# Designing a minibinder against a Vibrio leucine-rich repeat protein

The target was a leucine-rich repeat protein from Vibrio.

Target sequence: MTTHTLEVNDVKFDKETGTILSYEADYRDIEIPSHFDNVEVRTIGRNAFCHNCITNIILPNTLQRLEYGALSMNFITHIVVPESVEFIGEYALYMEDAEI

Starting binder sequence: GVLEKFLRMIAHMFGALLNRDVPVEEVSFLSGYSYDEALEIIKELVEEAAENDPNVSPHRARKMVETTKILVPRMKARAAQ

All structures and binding effects here were computed rather than measured, so they may be mistaken.

## Step 1: E66D+T67I+R74E

Three replacements fell in binder helix 4. Glu66 had rested against target Cys53, and Arg74 against target Phe75 and Glu96. Thr67 had hydrogen-bonded to the target backbone at His51 and Cys53 while touching Phe75.

The combination was expected to hurt, and the starting design remained the baseline. The variant could not be placed reliably on the target. Isoleucine lacks threonine's hydroxyl, and Glu74 may have repelled target Glu96, but these effects were not separated.

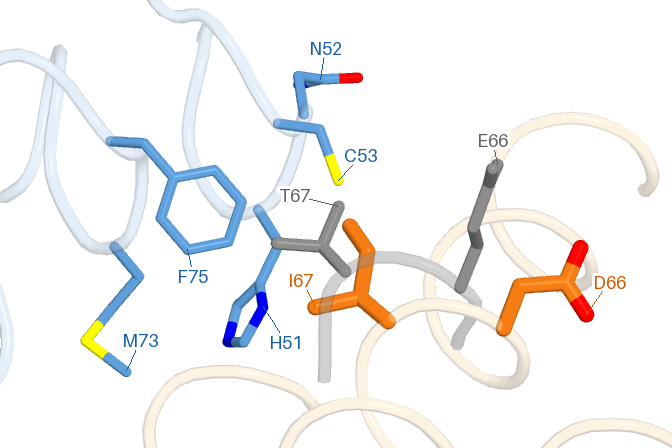
T67I and E66D near target His51, Cys53 and Phe75, with old side chains in gray, new ones in orange and target residues in blue. Dashes in these pictures mark polar contacts in a single prediction; a bond that most other predictions lack is treated as absent in the text.

## Step 2: H12F

His12, in binder helix 1, had hydrogen-bonded to target Asn47 and leaned on Cys50. Phenylalanine here was expected to hurt and was not kept. No dependable binding arrangement emerged, perhaps because the larger ring lacked histidine's hydrogen-bonding nitrogens.

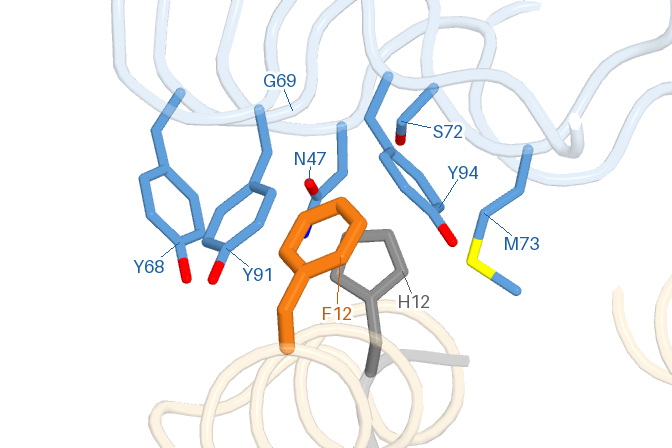
H12F among target Asn47, Tyr68, Ser72 and Tyr94.

## Step 3: H12T

The same binder histidine, beside target Asn47 and Cys50, became threonine. This replacement was also expected to hurt relative to the baseline, and its contacts were uncertain. Threonine can hydrogen-bond but is short and branched, so the site may have needed histidine's shape and polarity together.

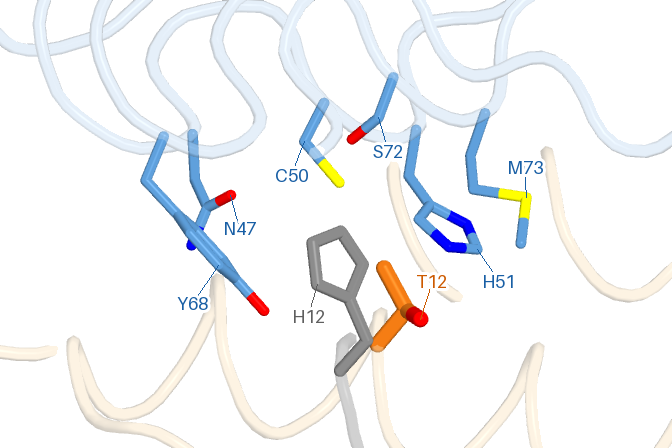
H12T near target Asn47, Cys50 and Ser72.

## Step 4: R60P

Arg60, early in binder helix 4, had touched target Ser22 and hydrogen-bonded to the backbone of Asn47. Proline was expected to hurt, leaving the baseline unchanged. The model gave no trustworthy complex. Proline has no backbone amide hydrogen and restricts the chain, which could have distorted the helix.

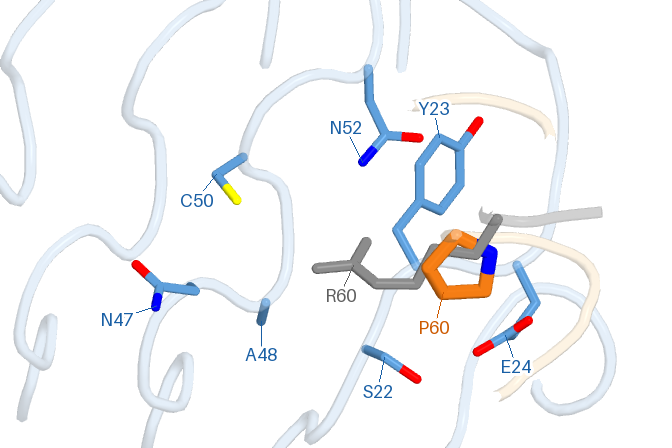
R60P, laid onto the earlier design's pose, near target Ser22 and Asn47.

## Step 5: G32R+E48R+M64L

Binder Gly32 in helix 2 and Glu48 in helix 3 had made no lasting contact with the target. Met64 in helix 4 had lain against target His51.

Together, the replacements were expected to help greatly, and all three entered the baseline. Leu64 still met target His51 and added a backbone hydrogen bond to it, while neither arginine engaged the target consistently. Binder Met9 gained contact with target Tyr94 and Glu96, and binder His12 with target Tyr68. Binder Thr67 lost its hydrogen bond to the target His51 backbone, and Arg78 its salt bridge to target Asp97.

Leucine, shorter and less flexible than methionine, may have seated the helices better. The arginines could also have contributed through the fold or overall charge, so no single replacement earned the credit.

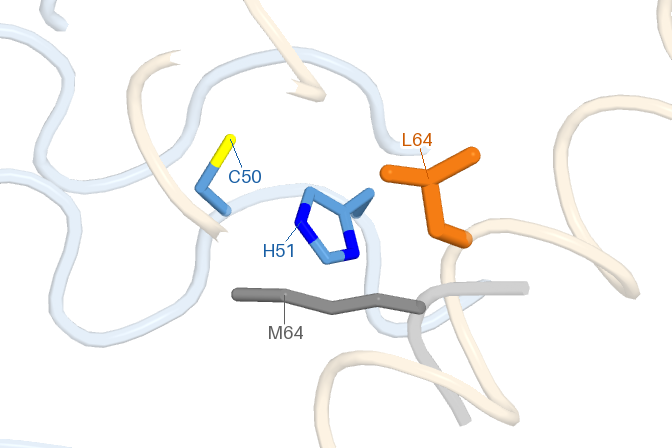
M64L beside target Cys50 and His51.

## Step 6: E66H+M75Y+R78H

In binder helix 4, Glu66 had only grazed target Arg28 and Cys53. Met75 had touched target Glu96, and Arg78 had formed a salt bridge with that glutamate while contacting target Ala98.

This set was expected to hurt badly and was dropped. With no reliable pose, the cause was uncertain, but mostly neutral histidine would poorly replace arginine's charge, and tyrosine may have crowded target Glu96.

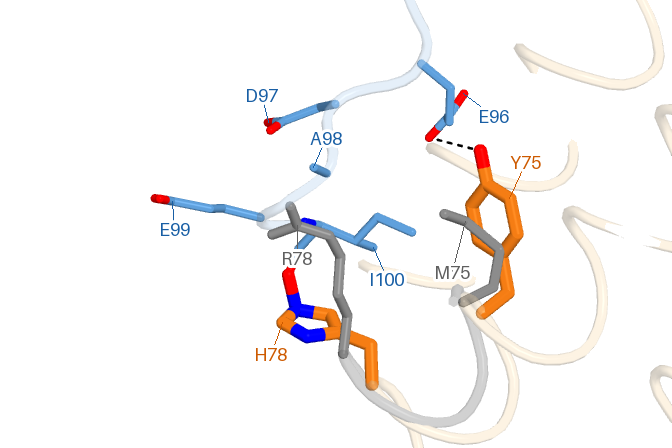
R78H and M75Y near target Glu96, Asp97 and Ala98.

## Step 7: K5M+L64N+I70V

Binder Lys5 in helix 1 had brushed target Tyr94. In helix 4, Leu64 had met target His51 through packing and a backbone hydrogen bond, and Ile70 had touched target Phe75.

Compared with the baseline, the trio was expected to hurt severely. The binder's placement was unresolved. Polar asparagine and smaller valine may each have reduced nonpolar packing against the target's rings.

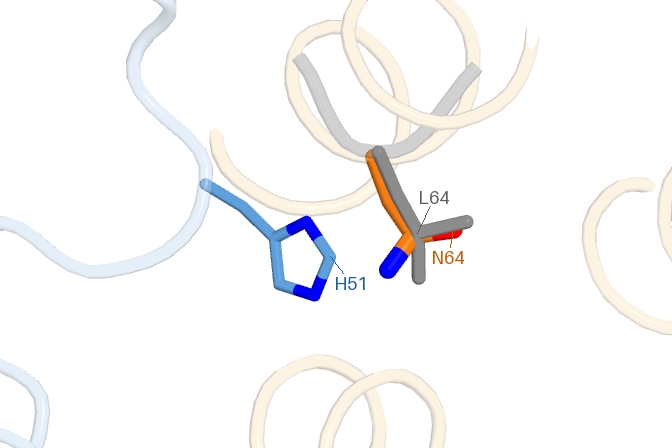
L64N beside target His51.

## Step 8: L64M+T67V+A79E

Along binder helix 4, Leu64 had contacted target His51, Thr67 had touched target His51 and Phe75, and Ala79 had lacked a steady partner.

The replacements were expected to hurt greatly, and no convincing complex formed. Methionine returned while Arg32 and Arg48 stayed, which was consistent with leucine mattering, though the accompanying changes prevented a firm conclusion.

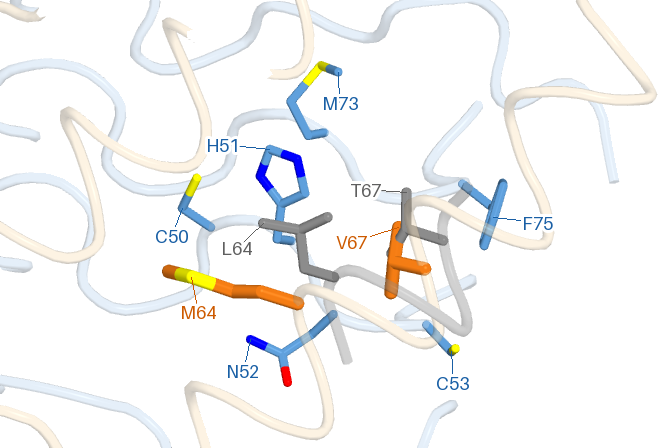
T67V and L64M near target His51, Cys53 and Phe75.

## Step 9: R60S

In the baseline, Arg60 of binder helix 4 had hydrogen-bonded to the backbone of target Asn47 and rested on His51. Serine was expected to help, and it was carried forward.

Ser60 hydrogen-bonded to target His51 through both backbone and side chain. Binder Lys63 gained packing against that histidine and no longer sat close to the like-charged target Arg28, while binder Leu64 lost its backbone hydrogen bond. The small hydroxyl side chain probably allowed a better fit around target His51, with less repulsion nearby.

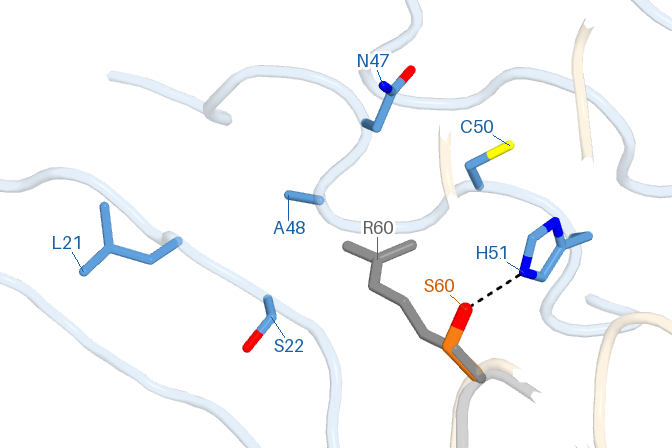
R60S near target Asn47, Cys50 and His51.

## Step 10: M9L+E66S+R74E

Met9 in binder helix 1 had nestled against target Met73, Tyr94 and Glu96. In helix 4, Glu66 had skimmed target Cys53, while Arg74 had touched target Phe75 and formed salt bridges with Glu96 and Asp97.

Against the new baseline, this was expected to hurt substantially. No contacts could be assigned with confidence. Reversing the charge beside the target's acidic pair was a plausible cause, and leucine may also have lacked methionine's reach.

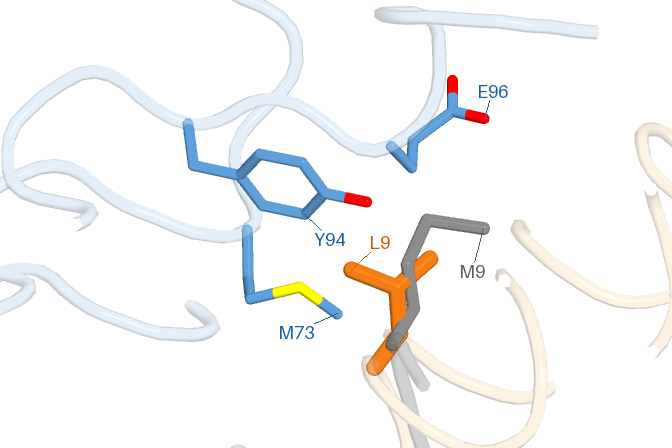
M9L beside target Met73, Tyr94 and Glu96.

## Step 11: H12K+H59R+L64H

By now, binder His12 sat among target Tyr68, Tyr91 and Tyr94, hydrogen-bonded to Ser72. His59 in binder helix 4 had touched target Glu24 and hydrogen-bonded to Asn52 and the backbone of Tyr23 and Ala25. Binder Leu64 had rested on target His51.

These changes were expected to hurt heavily, and the pose became uncertain. Long, charged side chains probably could not reproduce the compact fit of the binder's original histidines.

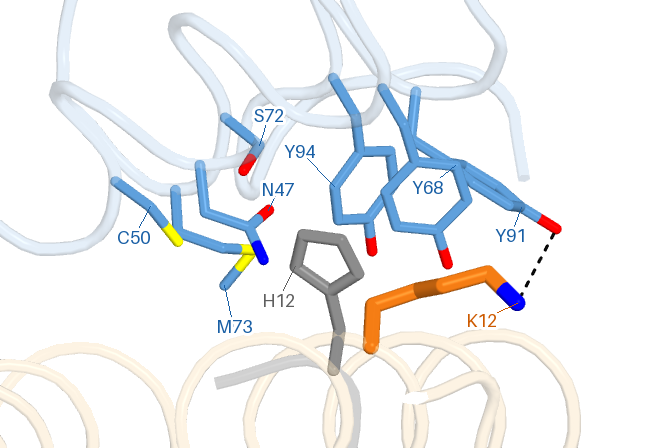
H12K among target Tyr68, Ser72, Tyr91 and Tyr94.

## Step 12: L64H

Here only binder Leu64, against target His51, was replaced. Even alone, histidine was expected to hurt greatly, with no dependable pose. A polar ring apparently suited this spot less than a compact aliphatic group did. The previous step therefore revealed little about its other two replacements.

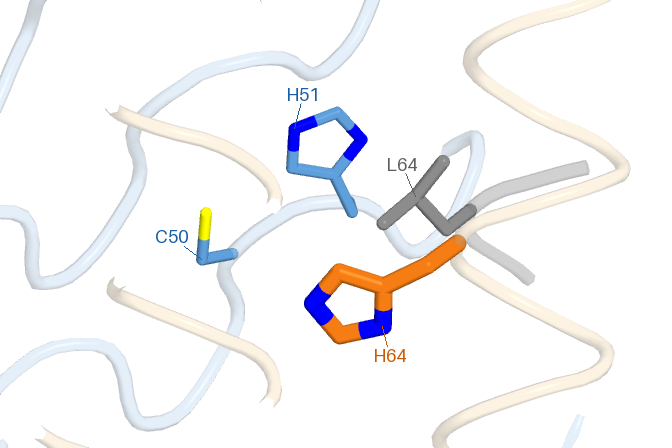
L64H beside target Cys50 and His51.

## Step 13: A16S+K63E+R74W

Ala16 in binder helix 1 had touched target Asn47 and Cys50. In helix 4, Lys63 had paired with target Asp26 and lain along His51 and Asn52, while Arg74 had engaged target Phe75, Glu96 and Asp97.

The set was expected to hurt severely and yielded no reliable complex. Removing positive charges opposite both acidic regions of the target offered a likely explanation.

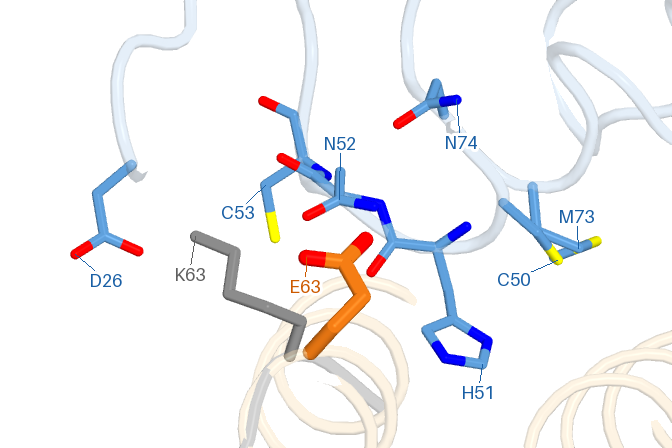
K63E, superimposed on the earlier design's pose, near target Asp26, His51 and Asn52.

## Step 14: H59N+K63Y+I70L

Within binder helix 4, His59 had engaged target Tyr23 through Ala25 and Asn52, Lys63 had paired with target Asp26, and Ile70 had met target Phe75.

Replacing them was expected to hurt considerably, and the binding geometry was unclear. Tyrosine could not preserve the salt bridge, and asparagine may have missed histidine's hydrogen-bond partners.

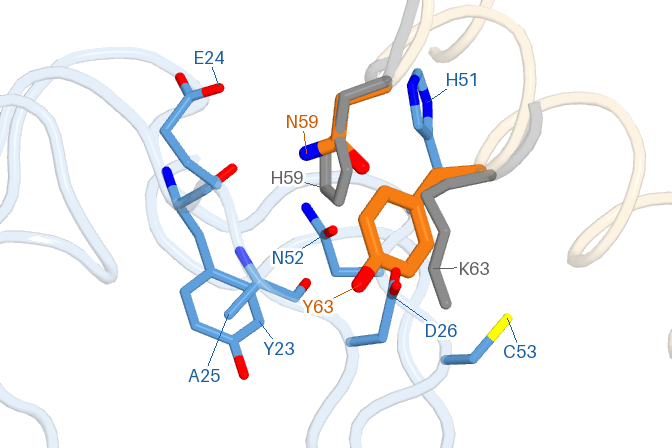
K63Y and H59N, overlaid on the earlier design's pose, near target Tyr23, Ala25, Asp26 and Asn52.

## Step 15: M9Y+H12V+K63W

Binder Met9 had contacted target Met73, Tyr94 and Glu96. Binder His12 had occupied the target's tyrosine cluster, and Lys63 had bridged to target Asp26.

This combination was expected to hurt badly, so the baseline stood. No clear pose emerged. Added aromatic bulk, a missing hydrogen bond and a lost charge were all possible causes.

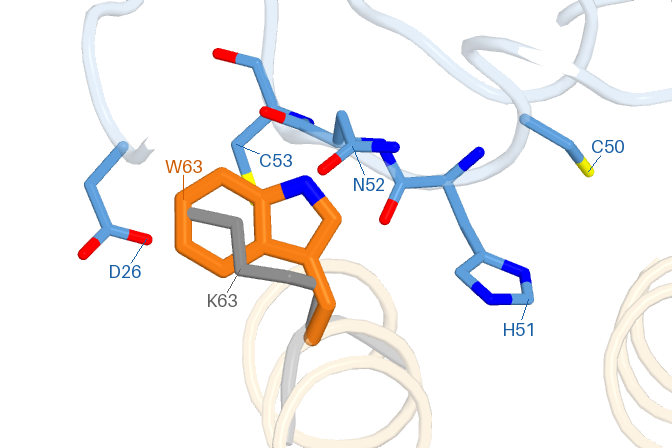
K63W, placed on the earlier design's pose, near target Asp26, His51 and Asn52.

## Step 16: H12S

Binder His12, which had touched target Tyr68, Tyr91 and Tyr94 and hydrogen-bonded to Ser72, became serine. The replacement was expected to hurt greatly.

Ser12 only grazed target Met73. In helix 4, binder Glu66 gained contact with target Cys53, but binder Met75 lost its packing and Arg78 its salt bridge with target Glu96. Serine was probably too small to fill the tyrosine-lined site, and the distant changes suggested that the binder had shifted.

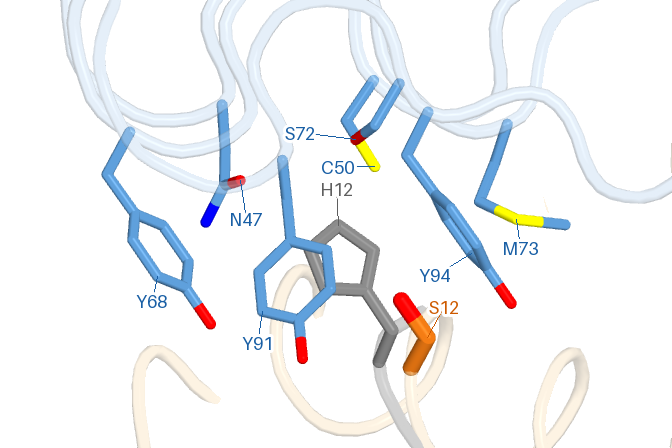
H12S among target Tyr68, Ser72, Met73, Tyr91 and Tyr94.

## Step 17: M9F+A16Q+L71F

In binder helix 1, Met9 had touched target Met73, Tyr94 and Glu96, and Ala16 had met target Asn47 and Cys50. Leu71 in helix 4 had contacted target Met73, Phe75 and Glu96.

Enlarging all three was expected to hurt severely. The variant had no trustworthy placement, possibly because these closely packed positions left little spare room.

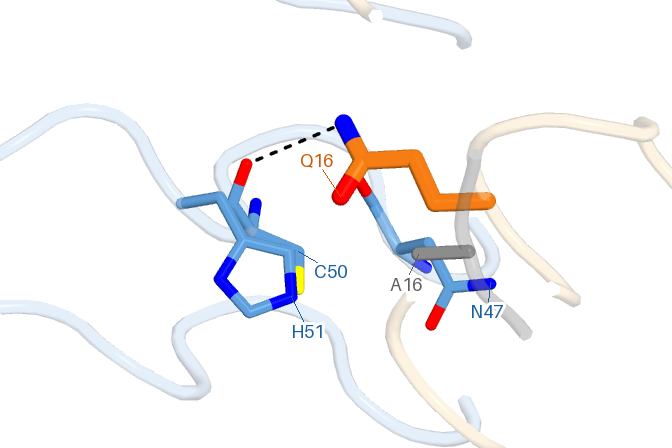
A16Q near target Asn47, Cys50 and His51.

## Step 18: T67V

Thr67 in binder helix 4 had rested against target His51 and Phase75's ring, namely Phe75. Valine, which swaps its hydroxyl for a methyl group, was expected to hurt and was not retained. Val67 kept the same partners, so the contacts did not explain the difference.

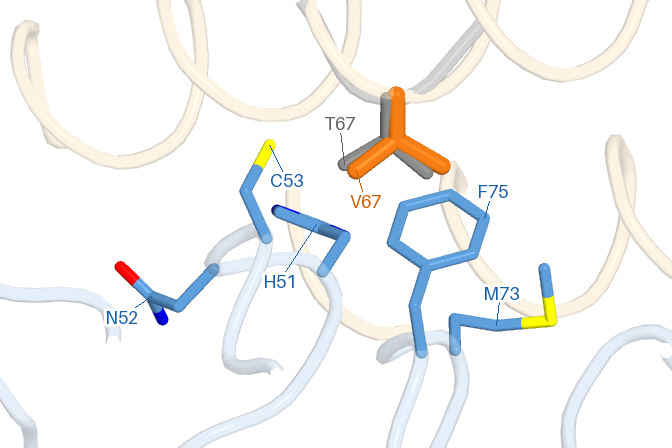
T67V near target His51, Cys53 and Phe75.

## Step 19: R62M+K63Y+L64F

In binder helix 4, Arg62 and Lys63 had each formed a salt bridge with target Asp26, and Leu64 had leaned on target His51.

The changes were expected to hurt greatly, and the baseline held. No reliable complex emerged. Target Asp26 probably lost its charged partners, and phenylalanine may have been too bulky beside target His51.

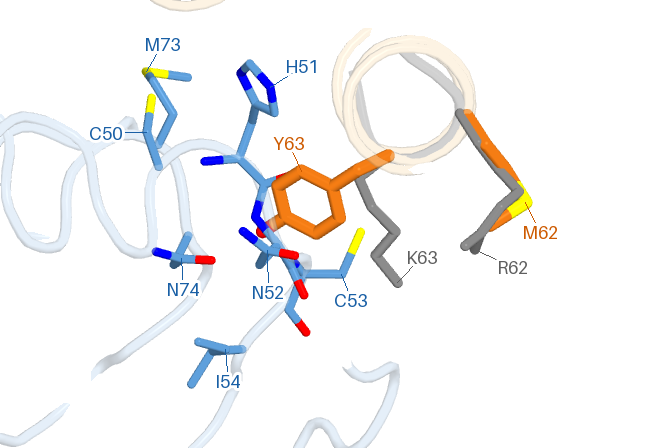
K63Y and R62M, laid onto the earlier design's pose, near target His51, Asn52 and Cys53.

## The resulting design

The best design carried G32R+E48R+R60S+M64L and was predicted to bind far better than the start, with a confidently modelled interface.

Final binder sequence: GVLEKFLRMIAHMFGALLNRDVPVEEVSFLSRYSYDEALEIIKELVERAAENDPNVSPHSARKLVETTKILVPRMKARAAQ

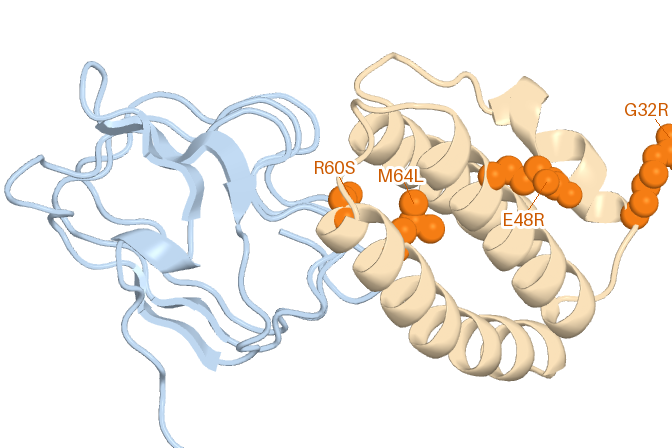
The whole final complex, with the target in pale blue, the binder in pale orange and side chains that differ from the start as orange spheres.

## What this target wanted from a binder

Around target His51, the predictions favored a small hydrogen-bonding serine at binder position 60, a compact nonpolar leucine at 64 and threonine at 67. At binder position 12 they favored histidine, which fitted among the target's tyrosines while bonding to Ser72. Binder Met9, Met13, Ile70 and Leu71 covered the target's Met73 and Phe75 patch, and small Ala16 fitted against target Asn47 and Cys50.

Polar contacts flanked this core. Binder His59 bonded to the target backbone at Tyr23 and Ala25, binder Arg62 and Lys63 paired with target Asp26, and binder Arg74 and Arg78 paired with target Glu96 and Asp97.

Single replacements in the binder argued against phenylalanine, threonine or serine at 12, proline at 60, histidine at 64 and valine at 67. Less certainly, since the evidence came from combined replacements, the predictions favored keeping positive charges opposite both acidic regions and avoiding extra bulk at closely packed positions.